A binder for this site on a DUF1987 domain-containing protein from a Bacteroidales bacterium has to cover a largely helical surface on which aromatic and aliphatic side chains lie among charged ones. Burying the first kind is generally favorable, while burying the second without a partner is costly. All structures and binding effects described here are inferred by computation, not observed in experiments.

Target sequence: MKDLRIEGTKYTPEIIFDCTNKHFSISGNSRPENADAFFKEVFNWFEINGEEVMKLDAVGLIIDLEYFNSSSSKQILNILYKLEYLNPNNTVIKWYYDDEDEEILDAGKEFEEVTSLSFEFHKKR

Starting binder, a 64-residue minibinder: NDEDEEEDAALVKEFLEKYDAIVASGKRDKATRRKLLRLLKDTRRRVKNPEVFQKLFDKAMSYV

This is the structural model for those sequences.
């Protein structure tokens, strides 16, 4: 079993998917020039590690993005659907938002509406 | 298997009929987006083959 560790940049998020330590996070900013290309590594990780994700008794995916564009929004929703397929009953989406950023909160509420996953909304200072 | 493929094929036909009805107005407003996302949610629960669902997802998200 291999973890996924992508270092964040000014334009692309940090991504950590670690089944051993049960730590799953996407954080920072997401405006890659090619969202399909950037997120391909994430979906390849699910292909390789899907069975291990199915066996987890808890998946808490932290979403802590200050900004993401529409192409990233599609990819994030696709990741949520992957988790819904693999481990619907043990997955909780921990959605972080800044009180001043209505767009981030609204996006999280939309994703909650269109998935069957449990969400926790965590207000930043 | 052939039963899963037939079930998914029927779901694809049902999705496309509802999709066509939703996009018939040509509107790209928030209400239309919500209808398409809800259609995706309902279809996601029922489709057996993830690759089949992925194609429907890509189609709906290309409109919105």

At the start, the binder's second helix meets target Glu110, Glu113, Val114 and Tyr81. Its third helix lies against target Lys74, Leu77, Asn78 and Tyr81. Each variant is made from the running best and compared with it.

## V23T/R38Y

The double substitution V23T/R38Y ranks far higher than the start. In helix 2, binder Arg38 trades its salt bridge with target Glu113 for a tyrosine hydrogen bond to the same residue, and elsewhere binder Gln54 gains a hydrogen bond to target Lys82. Position 23, in helix 1, has no lasting target contact as valine or threonine. Neither substitution can be credited alone, and both are carried forward.

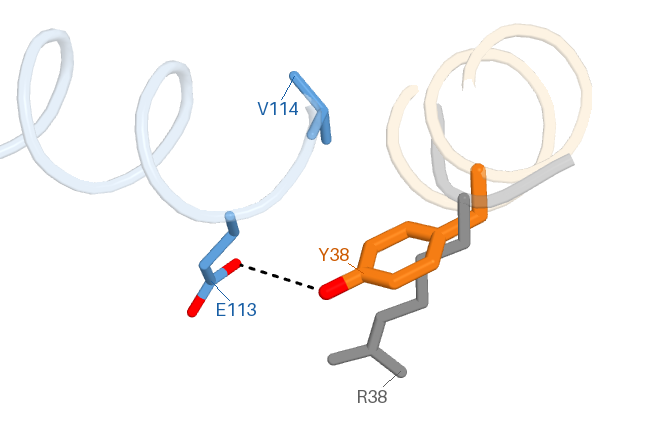
R38Y beside target Glu113 and Val114, with the old side chain in gray, the new one in orange and target residues in blue. Each close-up shows one of several predicted models, with close polar atoms joined by dashes; the description keeps to bonds found in a majority of the models.

## P50V

With P50V, the modelled interaction gets weaker. Valine rests against target Tyr85 as the helix 3 proline does, but binder Arg44 loses Tyr85 and binder Gln54 loses its hydrogen bond to target Lys82. Proline's rigidity may help position this end of the helix, and it stays.

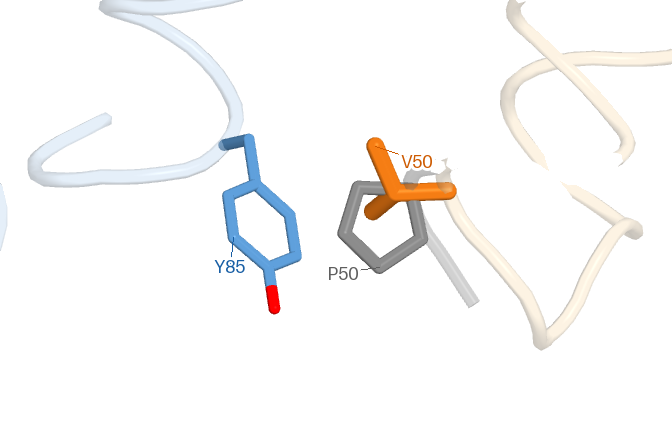
P50V next to target Tyr85.

## R33F

R33F is predicted to destabilize the complex substantially. Binder Arg33, in helix 2, forms a salt bridge with target Glu110, whereas phenylalanine only grazes that residue. The ring cannot balance the carboxylate's charge, which probably explains the loss. Arg33 is kept.

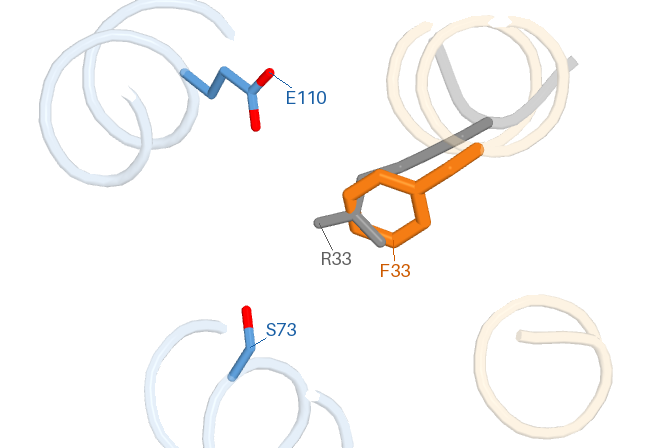
R33F with target Ser73 and Glu110.

## F57Q

Predicted affinity decreases sharply with F57Q. Binder Phe57, in helix 3, nestles among target Lys74, Leu77, Asn78 and Tyr81. Glutamine touches Lys74 and hydrogen-bonds to Asn78 but gives up Leu77 and Tyr81. Salt bridges form elsewhere (binder Lys30 to target Asp106, binder Arg44 to target Glu84), while packing against target Val114 and Tyr85 is lost. The new polar contacts apparently cannot replace the nonpolar ones, so Phe57 remains.

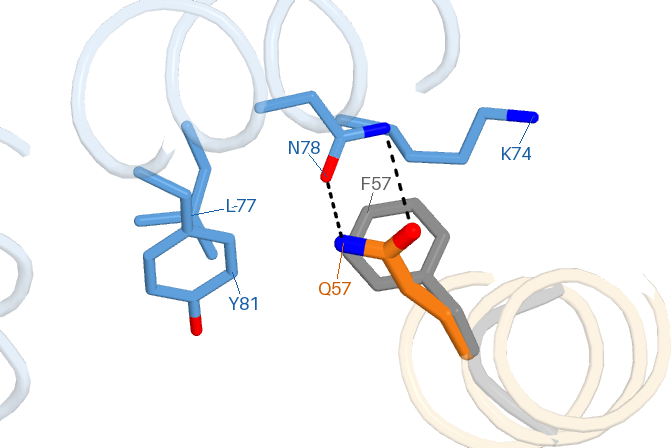
F57Q among target Lys74, Leu77, Asn78 and Tyr81, with the old binder laid onto the new pose.

## K41M/Q54H

K41M/Q54H ranks far worse. In the running best, binder Lys41 in helix 2 hydrogen-bonds to the backbone of target Glu113 and leans on Val114, while binder Gln54 in helix 3 bonds to target Lys82. The variant cannot be placed reliably on the target. Methionine lacks lysine's hydrogen-bonding tip, but the histidine could also be responsible. Both are dropped.

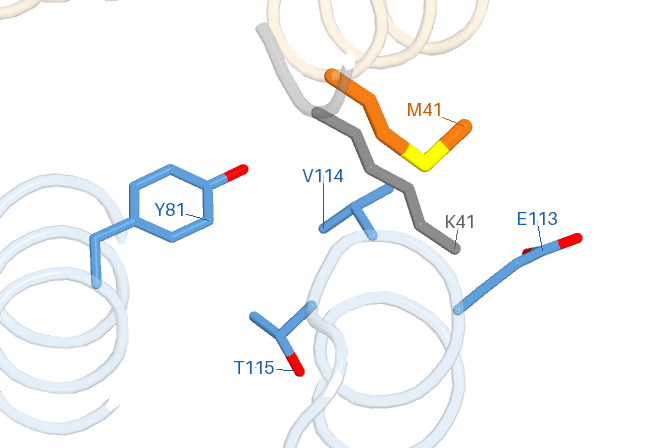
K41M near target Tyr81, Glu113, Val114 and Thr115.

## R34F/L37F

Introducing R34F/L37F into helix 2 makes the modelled interaction much weaker. Binder Arg34 has a salt bridge to target Glu113, and binder Leu37 fits against target Glu110 and Val114. With both as phenylalanine, the binding arrangement becomes uncertain. Lost charge, added bulk or both could be the cause, and neither substitution is kept.

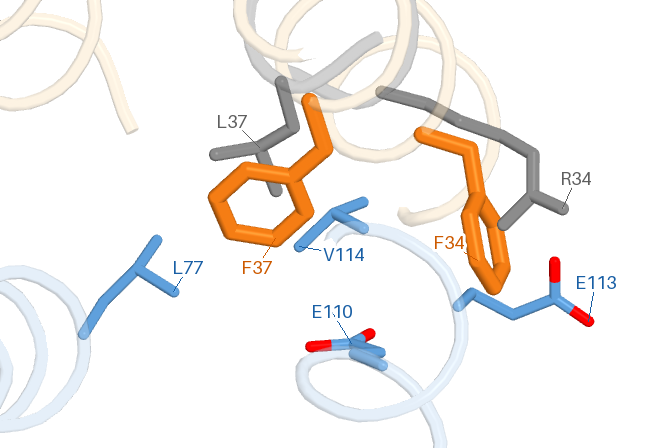
R34F/L37F facing target Leu77, Glu110, Glu113 and Val114.

## L40F

The L40F variant ranks far lower. Binder Leu40, in helix 2, only brushes target Tyr81, and phenylalanine leaves the complex without a dependable model. So light a contact does not explain the drop, though the larger ring might disturb the packing of the binder's own helices. Leucine stays.

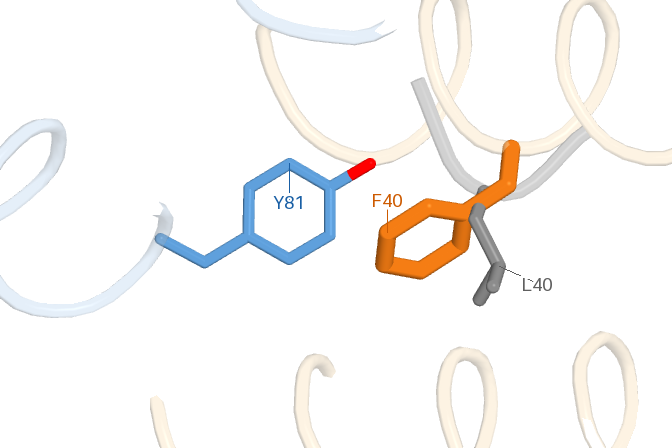
L40F beside target Tyr81.

## L40K

At the same position, L40K is predicted to destabilize the complex greatly. Again the marginal contact with target Tyr81 gives way to an unreliable placement. Since both an aromatic and a charged replacement fare badly, leucine's size and nonpolar character may matter to the binder's structure. It is retained.

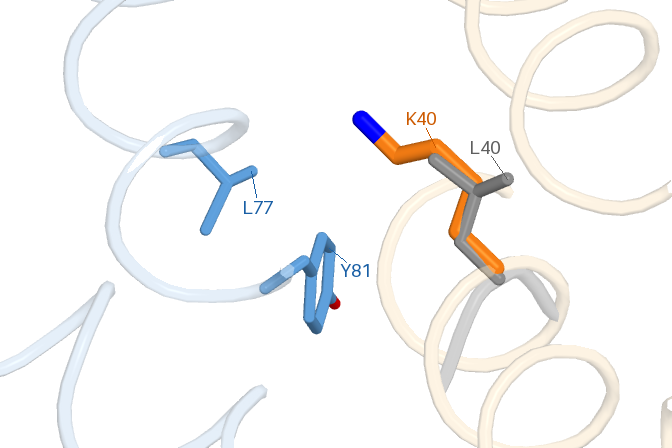
L40K near target Leu77 and Tyr81, with the variant laid onto the earlier design's pose.

## K41E

K41E brings a large decrease in predicted affinity. No trustworthy arrangement replaces the one in which binder Lys41 contacts target Val114 and the Glu113 backbone. Glutamate cannot donate a hydrogen bond to a backbone carbonyl, and it brings negative charge to an already acidic patch. Lysine's positive, hydrogen-donating tip seems important, and Lys41 stays.

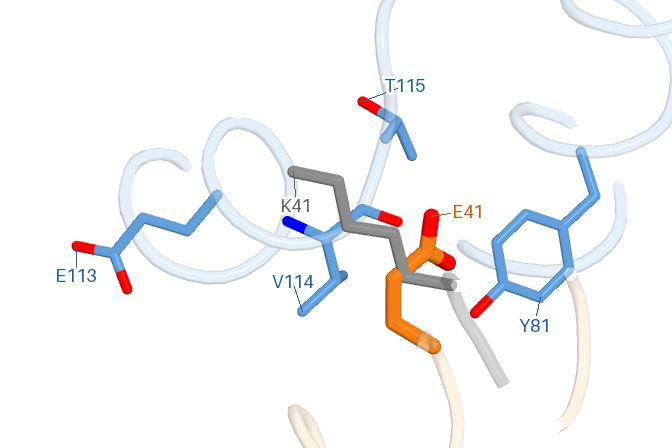
K41E with target Tyr81, Glu113, Val114 and Thr115.

## V64I

V64I is predicted to stabilize the complex. Valine at the binder's C-terminus has no persistent target contact, and isoleucine just reaches target Lys74. The backbone of binder Met61 gains a hydrogen bond to that lysine, while binder Phe57 loses touch with it. The larger side chain may help settle the end of the chain near Lys74. V64I joins the running best.

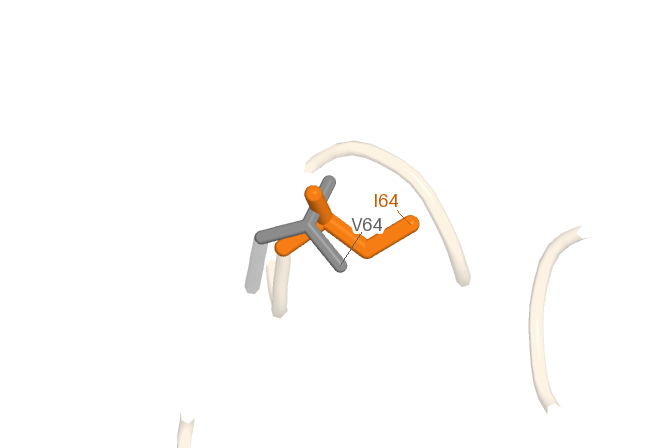
V64I, with no target residue close enough to be drawn.

## Q54M/F57Y

With Q54M/F57Y in helix 3, the design ranks far worse. Binder Gln54 bonds to target Lys82 and binder Phe57 sits against target Leu77, Asn78 and Tyr81, but the variant's position on the target is unresolved. Methionine removes the amide, and tyrosine adds a hydroxyl to a possibly snug site. Their effects cannot be separated, and both are discarded.

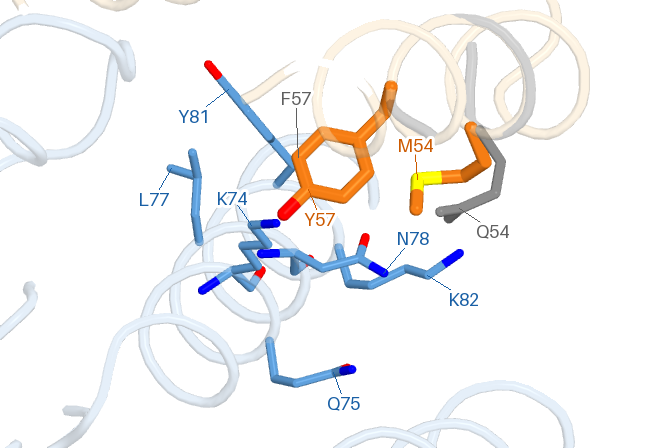
Q54M/F57Y near target Leu77, Asn78, Tyr81 and Lys82, with the variant laid onto the earlier design's pose.

## K41G/Q54E

For K41G/Q54E, the modelled interaction gets far weaker, and no convincing complex emerges. Glycine removes the binder side chain that reaches target Glu113 and Val114, and it also tends to loosen helices. Glutamate at binder position 54 could in principle pair with target Lys82, but its own effect is unknown here. The running best is unchanged.

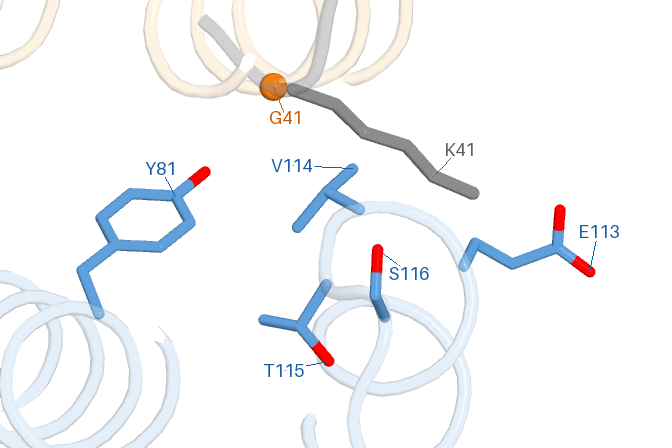
K41G near target Tyr81, Glu113, Val114, Thr115 and Ser116.

## R44A

Predicted affinity increases markedly with R44A. Binder Arg44, in helix 2, lies against target Tyr81 and Tyr85. Alanine keeps only the Tyr81 contact, and binder Gln54 gains a hydrogen bond to target Asn78. A small, helix-favoring residue may let the surfaces fit together better without confining a long, charged side chain. R44A is carried forward.

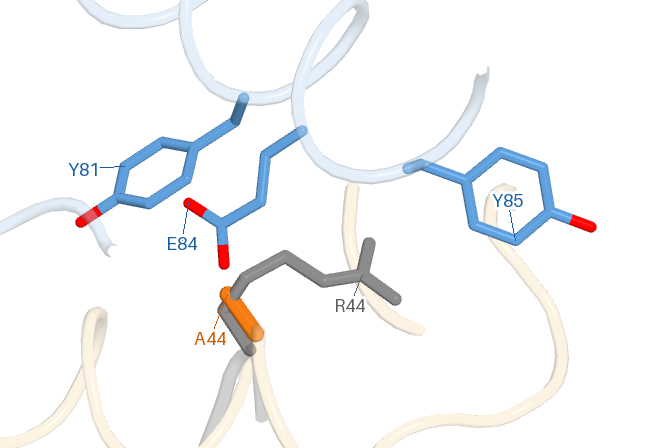
R44A beside target Tyr81, Glu84 and Tyr85.

## R34Q

R34Q leaves predicted affinity essentially unchanged. The salt bridge from binder Arg34 to target Glu113 gives way to glancing contacts with Glu110, Glu113 and Val114. That bridge therefore looks dispensable, which suggests, without proving, that the earlier R34F/L37F loss came from ring bulk or the change at Leu37. The running best keeps arginine.

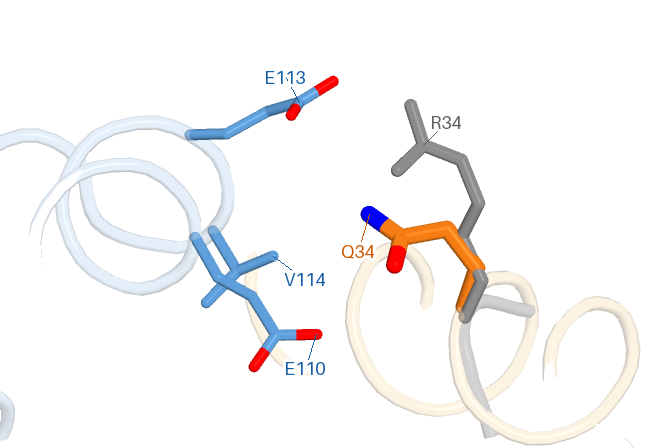
R34Q with target Glu110, Glu113 and Val114.

## Y38F

The Y38F variant ranks about level with the running best. Binder Tyr38 both hydrogen-bonds to target Glu113 and rests against it. Phenylalanine loses the bond but lies against Glu113 and Val114. The ring's packing thus seems sufficient without the hydroxyl. Tyrosine stays.

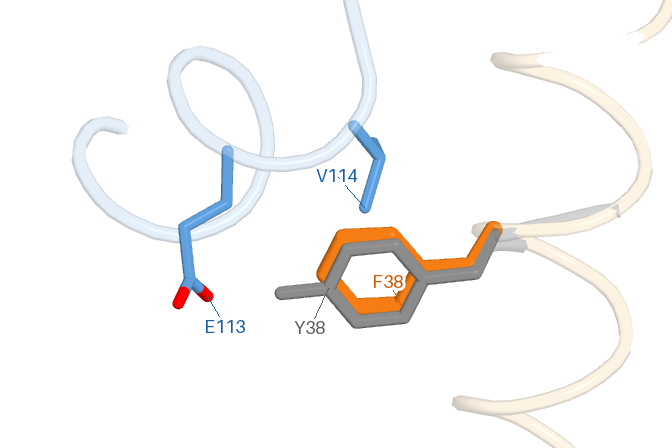
Y38F next to target Glu113 and Val114.

## F57W

F57W is predicted to destabilize the complex severely. Whereas binder Phe57 fits against target Leu77, Asn78 and Tyr81, the tryptophan variant finds no well-defined placement. Taken with F57Q, this suggests that the site needs a nonpolar ring but has little room for a larger one. Phe57 is retained.

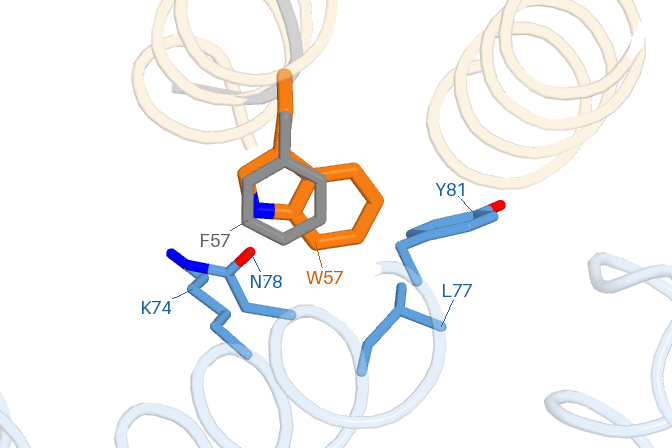
F57W among target Lys74, Leu77, Asn78 and Tyr81, with the variant laid onto the earlier design's pose.

## K48M

With K48M, the modelled interaction is about as strong as before. This binder loop position only skims target Tyr85 as either lysine or methionine, so its chemistry probably matters little. Binder Gln54 loses its hydrogen bond to target Asn78 at no evident cost. The substitution is not adopted.

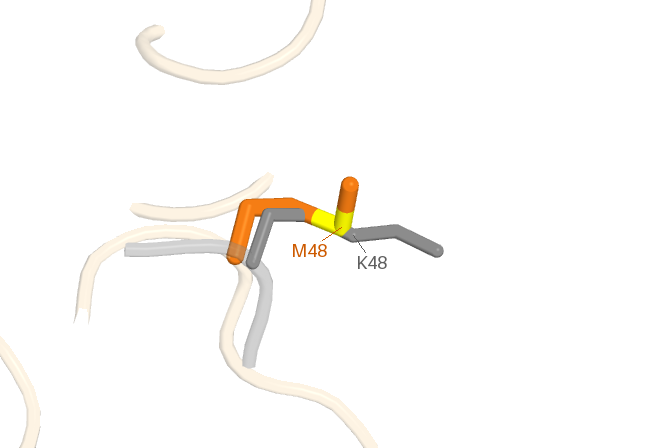
K48M, with no target residue near enough to be drawn.

## The resulting design and its target

The best design overall carries V23T/R38Y/R44A/V64I. It ranks far higher than the start, and its interface is predicted with confidence.

Final sequence: NDEDEEEDAALVKEFLEKYDAITASGKRDKATRRKLLYLLKDTARRVKNPEVFQKLFDKAMSYI

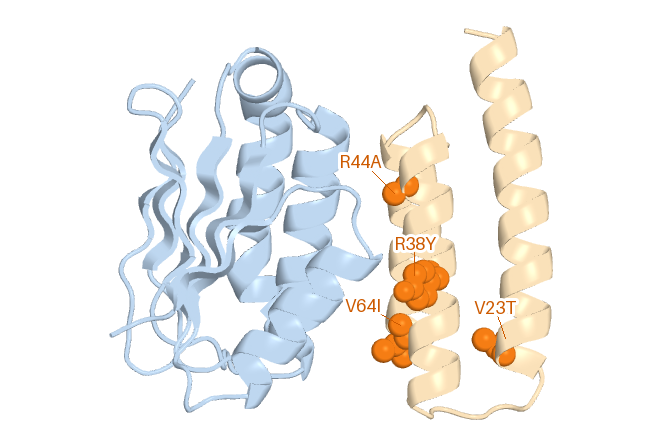
The whole final complex, with the target in pale blue, the binder in pale orange and side chains that differ from the start as orange spheres.

Along binder helix 2, the predictions favor positive side chains at the target's acidic patch: Arg33 for target Glu110, and Lys41 for the Glu113 backbone. Binder Leu37 covers target Glu110 and Val114. Either tyrosine or phenylalanine serves at position 38, and position 34 tolerates neutral glutamine. Against target Tyr81, alanine is much preferred to arginine at position 44.

In helix 3, the predictions favor Phe57 against target Leu77, Asn78 and Tyr81, and Pro50 beside target Tyr85. Binder Phe53 also contacts Tyr81, and Gln54 bonds to target Asn78 and Lys82, though neither is tested alone. Binder Met61 and the preferred Ile64 offer backbone hydrogen bonds to target Lys74.

The changes to avoid, as predicted, are replacing Arg33 with an aromatic ring, reversing the charge of Lys41, making position 57 polar or larger, exchanging Pro50 for valine, and putting a bulky or charged residue in place of Leu40, even though it hardly meets the target.